The chemical problem at this site was how to cover a largely hydrophobic helical surface while accommodating the charged and polar groups along its edge. The target was a kinase-like domain-containing protein from Glomeraceae, and the binder was a 64-residue, three-helix minibinder. All structures and outcomes here are computed predictions, untested by experiment.

Target sequence: MAPEVLRGKSYTPASDIYSFSMIMWEFTSGVTPFNNRAHDVQLSLSICKGERPEIIKNTPQCYVDLMKKCWDENPLKRPSSKEVLNIIENWVFFSGKGEVEDISEVLWNL

Starting binder: MLSIIERIKIKIKKKFGKIPIISKKIIHDPKSSKKEIKKAWFAIIVILYEMLKELYEELKKEQN

The two are predicted to dock like this:
């Protein structure tokens, strides 16, 4: 749950981008974020102070970079759903076109 | 009421089944080959792409 929503603000497109970043992290770790902690007021306060899930080793750097942008504390700094979609499309479709050395090499450099 | 993200997670689970779980296991298995790991990450990226298309469409509906 995005920090501003934990503080009592309504859900927005930017808070949905934050939630999407948590799903990105679940795919890297195989577990839900903060699954080793009680989901209580203390965890909520830590997230509002900037605590984020730990980056999992061997996660492609472009994936890490996008994930960090999406979970920015400031909702205005988070990319829009359209911006994120364009970035991920490049990961998918450049690989599918056989142009591997530019973006796929960055994705593959673990 | 489920959030937009939770509804999308349900749709993706129906469409892709256990592919995300299997891909995650391959990535973290020290016995996996480099080729298997790249293939597993590609599968994850495709699934994320599908989720994001769903999110984008849901957000467009709210703008109209």
């Amino acid at each position: 749950m995005a920090p501003e929503v934990l503080r009592g603000k309504s859900y927005t497109p930017a808070s949905d981008i934050y939630s999407f970043s948590m799903i990105m992290w679940e795919f890297t770790s195989g577990v839900t974020p903060f699954n080793n902690r009680a989901h209580d007021v203390q965890l909520s306060l830590s997230i509002c102070k900037g605590e984020r899930p730990e980056i999992i080793k061997n996660t492609p750097q472009c994936y890490v970079d996008l994930m960090k942008k999406c979970w920015d504390e400031n909702p205005l700094k988070r990319p829009s759903s359209k911006e994120v979609l364009n970035i991920i499309e490049n990961w998918v479709f450049f690989s599918g076109k056989g142009e591997v050395e530019d973006i796929s090499e960055v994705l593959w450099n673990l | 009421m489920l959030s937009i993200i939770e509804r999308i997670k349900i749709k993706i689970k129906k469409k892709f089944g256990k592919i995300p779980i299997i891909s995650k296991k391959i990535i973290h298995d020290p016995k996996s080959s480099k080729k298997e790991i790249k293939k597993a990450w590609f599968a994850i990226i495709v699934i994320l792409y599908e989720m994001l298309k769903e999110l984008y469409e849901e957000l467009k509906k709210e703008q109209n």

Binder helix 3 made most of the interface, laying L48 and L52 against target F20 and its neighbours, with helices 1 and 2 alongside. Each candidate was made from, and compared with, the baseline, meaning the best design up to that point.

## Candidate 1

The thing to know about L48->V/L59->R is that it left predicted binding about the same. The smaller valine kept target F20 and F27 but lost M24 and Y63. Arginine stayed on target P13 and added a salt bridge to D16, so a gain may have offset a loss.

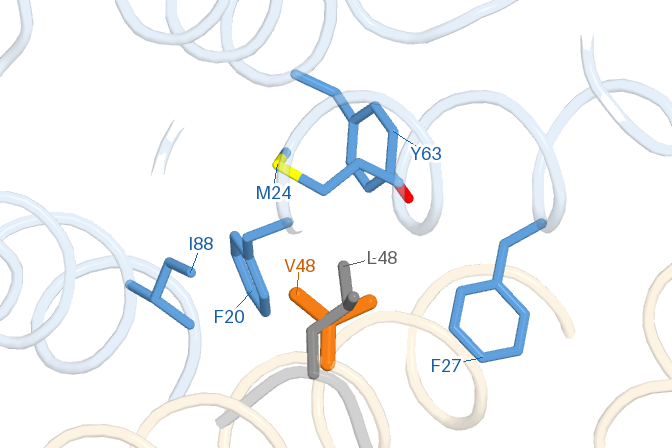
L48->V, with the old side chain gray, the new one orange, and target F20, M24, F27 and Y63 blue. Each close-up shows one of several predicted models, with close polar atoms joined by dashes; the description keeps to bonds found in a majority of the models.

## Candidate 2

When K38->H/M51->L was made, modelled binding stayed put. In helix 3, position 38 traded target W108 for V106, while position 51 kept target I23 and traded F27 for F20, apparently an even exchange of nonpolar packing.

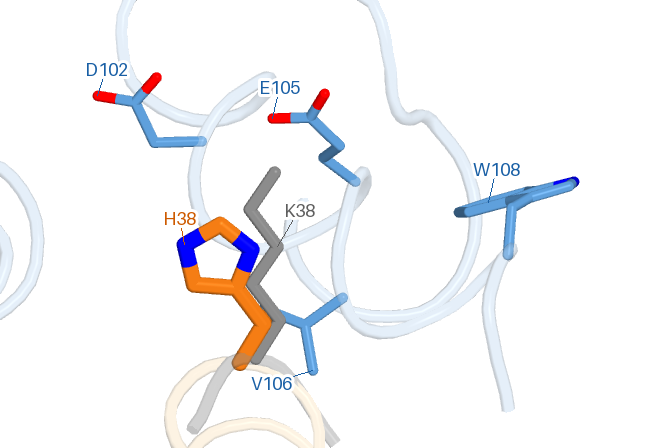
K38->H beside target V106 and W108.

## Candidate 3

With I5->M in place, the target was predicted to be engaged better, and this became the baseline. In helix 1, methionine kept target S19 and F20 and exchanged I23 for D16. Binder S3 also reached target Y11, and binder L55 reached target S81, suggesting that the flexible, unbranched side chain let this end settle more closely.

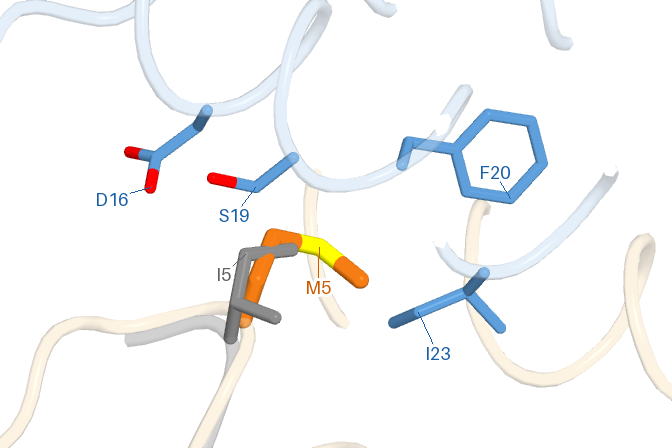
I5->M among target D16, S19, F20 and I23.

## Candidate 4

Computed engagement by the F42->K variant was essentially unchanged. This helix 3 position left target V92 for V100, E101 and I103, forming a salt bridge with E101. Exposed ion pairs compete with water, which may explain the lack of benefit.

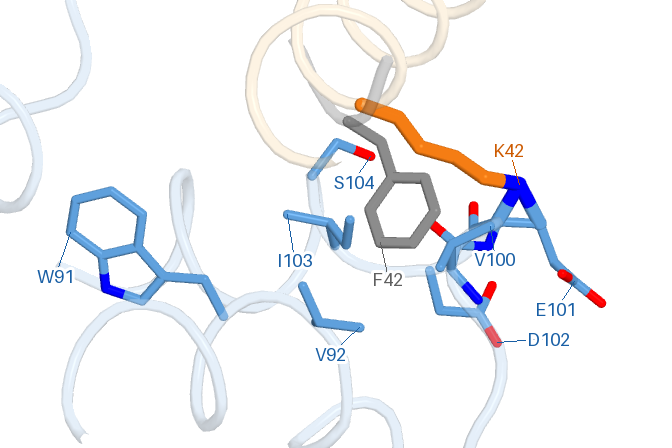
F42->K near target V92, V100, E101 and I103.

## Candidate 5

K9->M/L52->K greatly weakened the predicted interaction, and the binder could not be placed reliably. Binder K9 had paired with target E26, and binder L52 had lain against target F20, V84 and L85. Burying a charge there seems the likelier problem, although removing the salt bridge could have contributed.

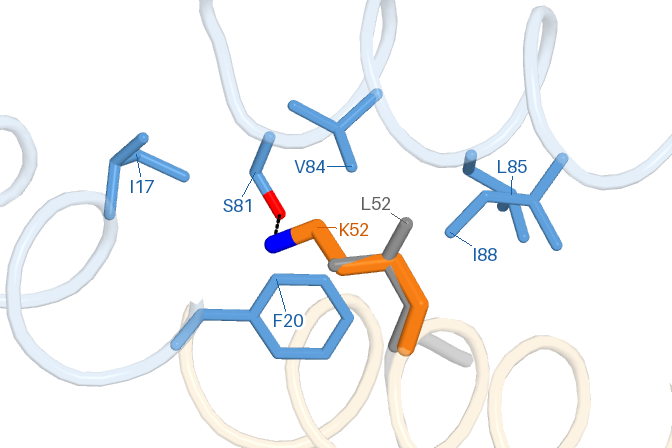
L52->K with target F20, V84 and L85.

## Candidate 6

On making M5->L/L48->F, expected binding fell sharply. Leucine lost target D16 and F20, touching S19 and I23, and binder S3 and L55 lost contacts too. Phenylalanine met the same partners as binder L48, so its bulk may have pushed the surfaces apart, but either mutation could be responsible.

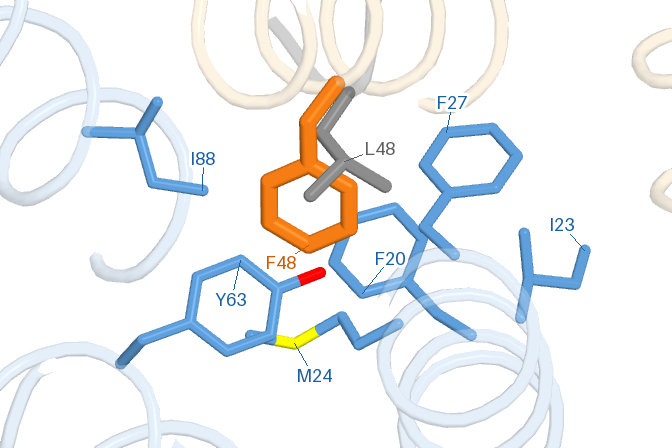
L48->F against target F20, M24, F27 and Y63.

## Candidate 7

With M1->P/L52->I, modelled engagement surpassed the baseline, and both mutations were carried forward. The N-terminal proline only grazed target Y11. Isoleucine retained target F20, V84 and L85 and added S81. Its branching may suit that patch better, though it was not tested alone.

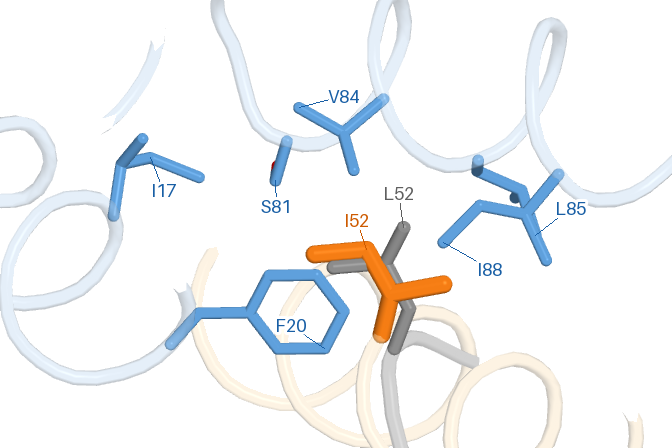
L52->I among target F20, S81, V84 and L85.

## Candidate 8

Predicted engagement by K9->A/W41->F held roughly steady. Alanine surrendered the salt bridge to target E26, but binder K13 took it over, plausibly compensating. In helix 3, the smaller ring at 41 kept target T28, T59 and P60 while swapping Y63 for N58.

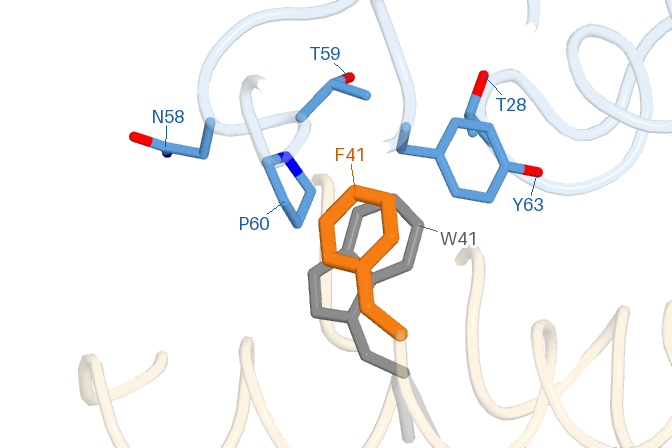
W41->F beside target T28, N58, P60 and Y63.

## Candidate 9

The point about F42->L/L55->G is that it weakened the computed interaction. Leucine left target V92 and I103 and merely brushed V100, while glycine gave up target D16 and S81. Both mutations removed packing, and glycine may also have loosened helix 3.

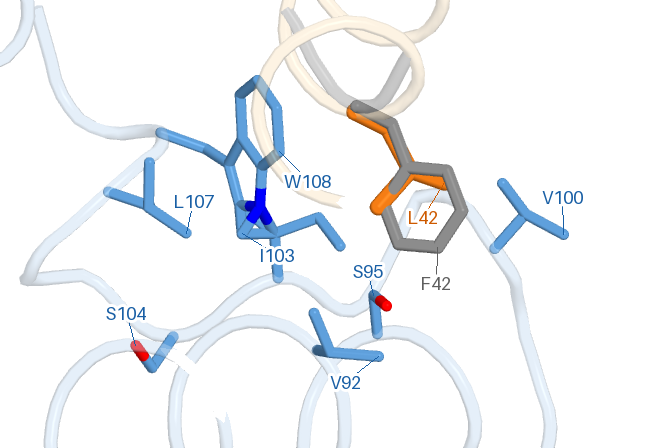
F42->L near target V92, V100 and I103.

## Candidate 10

When I47->D/L59->W was introduced, predicted binding went down. Tryptophan kept target P13, adding T12 and a hydrogen bond to D16. Aspartate, midway along helix 3, remained against target F27, and the cost of a carboxylate beside that nonpolar ring may have outweighed those gains.

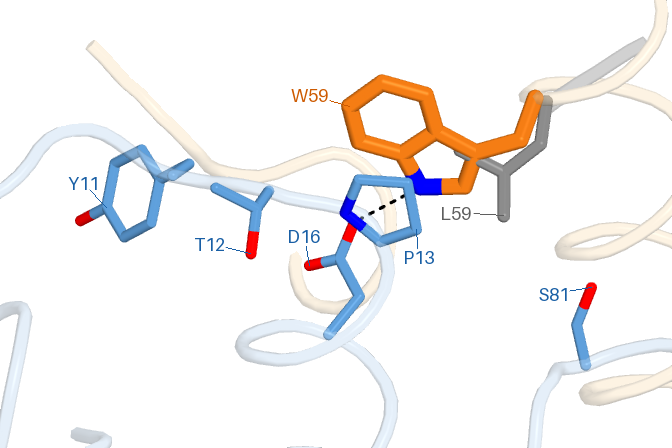
L59->W beside target T12, P13 and D16.

## Candidate 11

With K24->E/F42->Y in place, the modelled binder engaged the target better, and the pair joined the baseline. Glutamate in helix 2 still touched target S29 and G30, and tyrosine still touched target V92 and I103. Binder H28 exchanged a hydrogen bond to the target T28 backbone for contact with I56. These contacts do not clearly explain the gain.

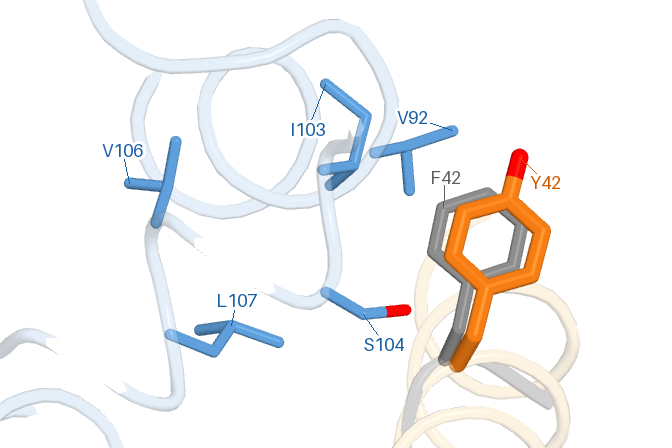
F42->Y against target V92 and I103.

## Candidate 12

Engagement by the W41->F/L59->Q variant was predicted to wane. Phenylalanine lost target T28 and Y63 while gaining N58. Glutamine added hydrogen bonds to target D16, S81 and the P13 backbone, but binder M5 lost its backbone bond to target D16. The new polar contacts apparently did not repay the losses.

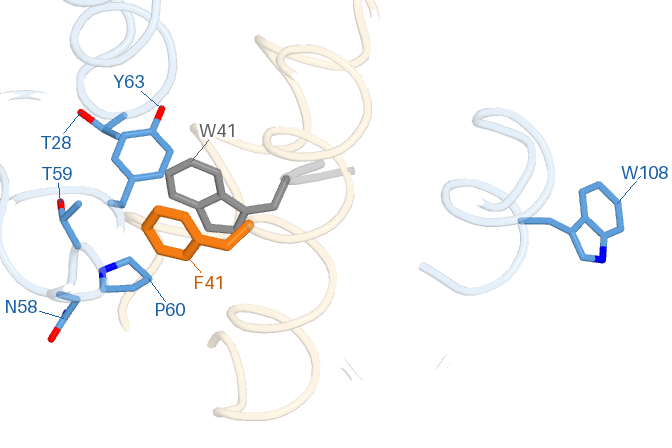
W41->F with target T28, T59, P60 and Y63.

## Candidate 13

I52->L/L59->S severely weakened the modelled interaction. Leucine traded target S81 for I88, and the short serine left target P13 and scarcely reached S81. Earlier baselines had managed with leucine at 52, so lost packing at 59 probably contributed.

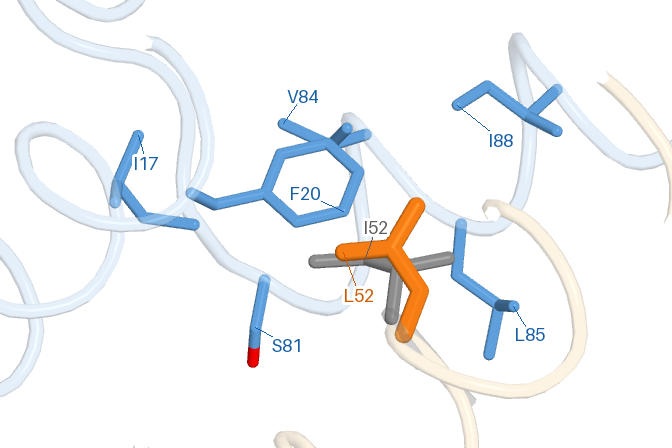
I52->L among target F20, S81, L85 and I88.

## Candidate 14

Making S3->M/M5->Y lowered expected binding. Position 3, in the N-terminal loop, stayed on target Y11. Tyrosine lay on target S19 and I23, losing F20 and both the packing and the backbone hydrogen bond with D16. A rigid ring may be unable to follow methionine's path.

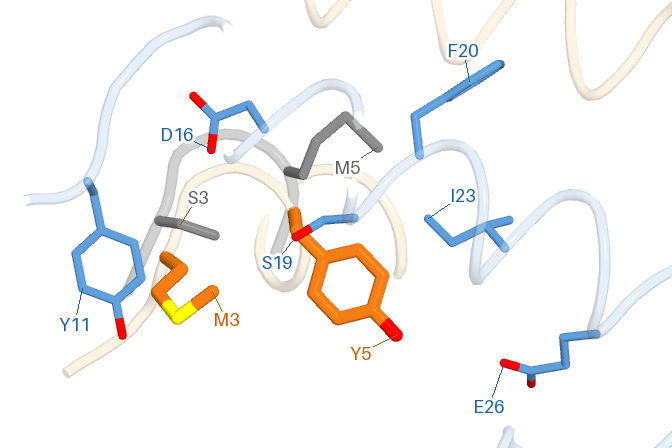
S3->M/M5->Y near target Y11, D16, S19 and I23.

## Candidate 15

With I44->T/L48->F, predicted engagement was far poorer than the baseline's. The smaller, more polar threonine in helix 3 kept target F27 but lost Y63. Phenylalanine added target I23, yet binder E24, H28 and W41 each lost packing. Crowding at 48 would fit candidate 6 too, though neither isolated it.

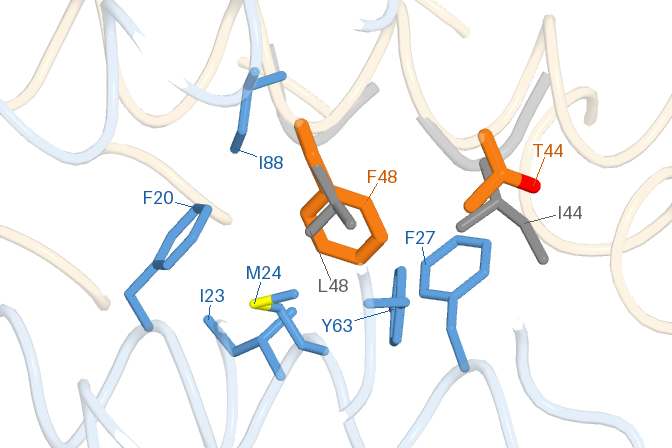
I44->T/L48->F against target F20, I23, F27 and Y63.

## Candidate 16

Computed engagement by the I37->F variant dropped steeply. This helix 3 position had made no lasting contact, and the ring now reached target N58. Binder I19, I21 and I22 gained contacts around target F27 and G30 while binder E24 and H28 lost theirs, suggesting that the added bulk displaced helix 2.

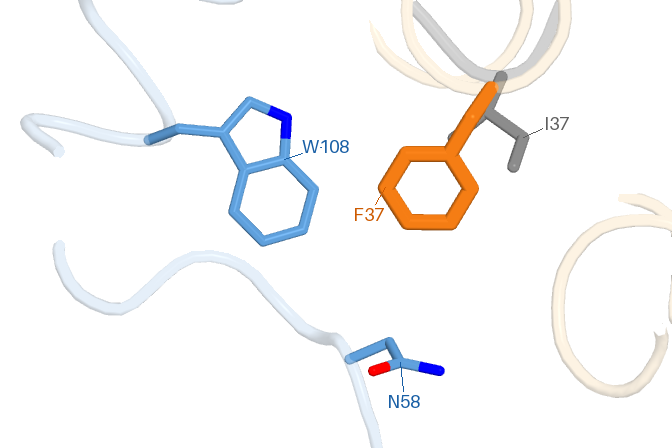
I37->F near target N58 and W108.

## Candidate 17

What K38->N did was leave the predicted interaction much as it was. Both side chains rested on target S104, so the positive charge appeared dispensable.

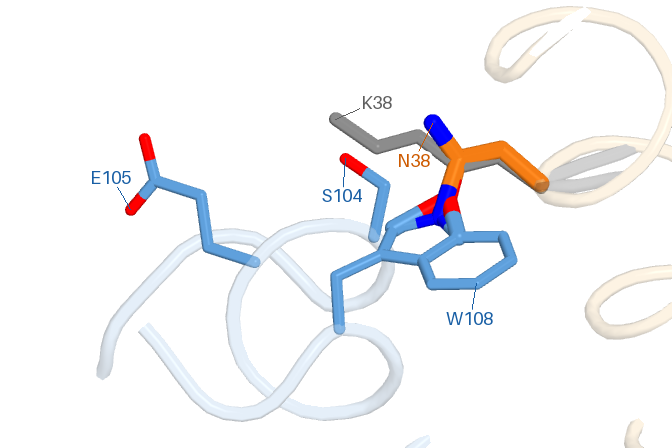
K38->N beside target S104, E105 and W108.

## Candidate 18

When I52->W was made, modelled binding went far down. The indole kept target F20 and V84 and reached I17, M24 and I88, but lost S81 and L85. Binder S3 and M5 came off target Y11 and D16, respectively, as though the oversized ring had shifted helix 1.

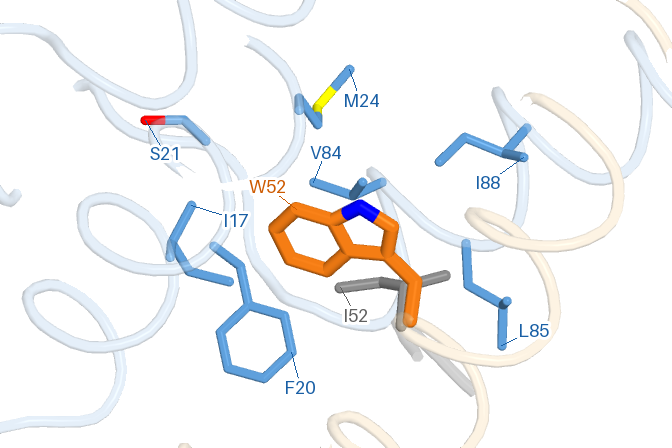
I52->W among target I17, F20, M24, V84 and I88.

## Candidate 19

With I4->M/E6->F in place, expected engagement about matched the baseline, which was kept. In helix 1, position 4 still only skimmed target D16, and position 6 lost its faint contact with target Y11. Neither hydrophobic side chain seemed to have much to cover.

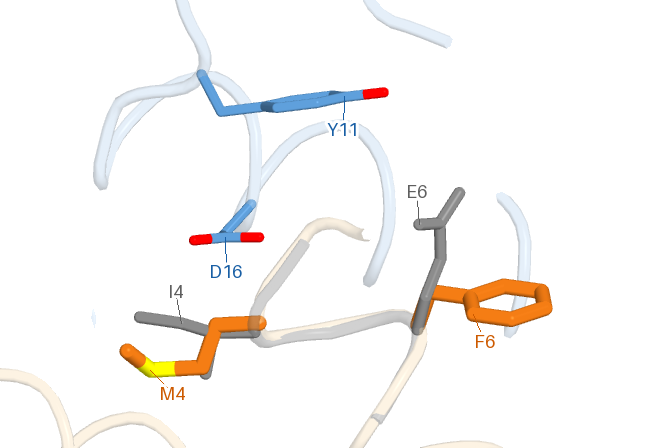
I4->M/E6->F near target Y11 and D16.

## What the target wants

The best design was candidate 11, carrying M1->P/I5->M/K24->E/F42->Y/L52->I. It had a confidently modelled interface and was predicted to bind far better than the start.

Final binder: PLSIMERIKIKIKKKFGKIPIISEKIIHDPKSSKKEIKKAWYAIIVILYEMIKELYEELKKEQN

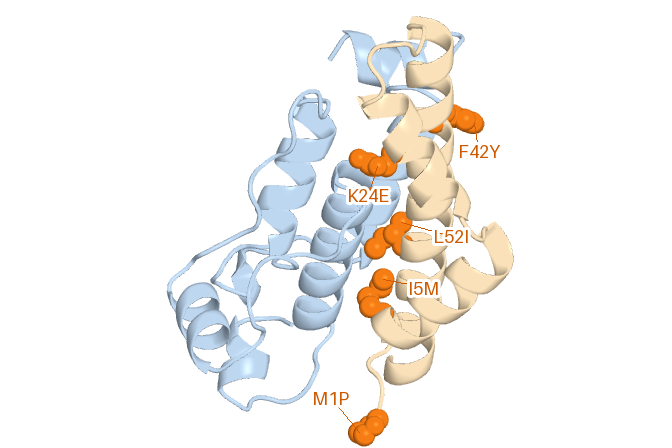
The final complex, with the target pale blue, the binder pale orange and the mutated side chains as orange spheres.

The predictions favored a hydrophobic face on binder helix 3, with I44, I47, L48 and M51 around target F27, and I52 against target F20, V84 and L85. Medium-sized aliphatic side chains suited 48 and 52, flanked by binder aromatics W41, Y42, Y49 and Y56, although 42 tolerated lysine and the last two were never varied. In helix 1, flexible M5 beside target D16 and F20 had the clearest individual support. Binder K9 and K38 appeared replaceable.

The predictions argued most directly against large rings at binder 37 and 52. Paired mutations also cautioned against rings at 5 and 48, charge at 47 and 52, and trimming L55 or L59 to very small residues. Extra hydrogen bonds or salt bridges at the edge brought no evident gain, and the favored designs fitted the nonpolar surface without crowding it.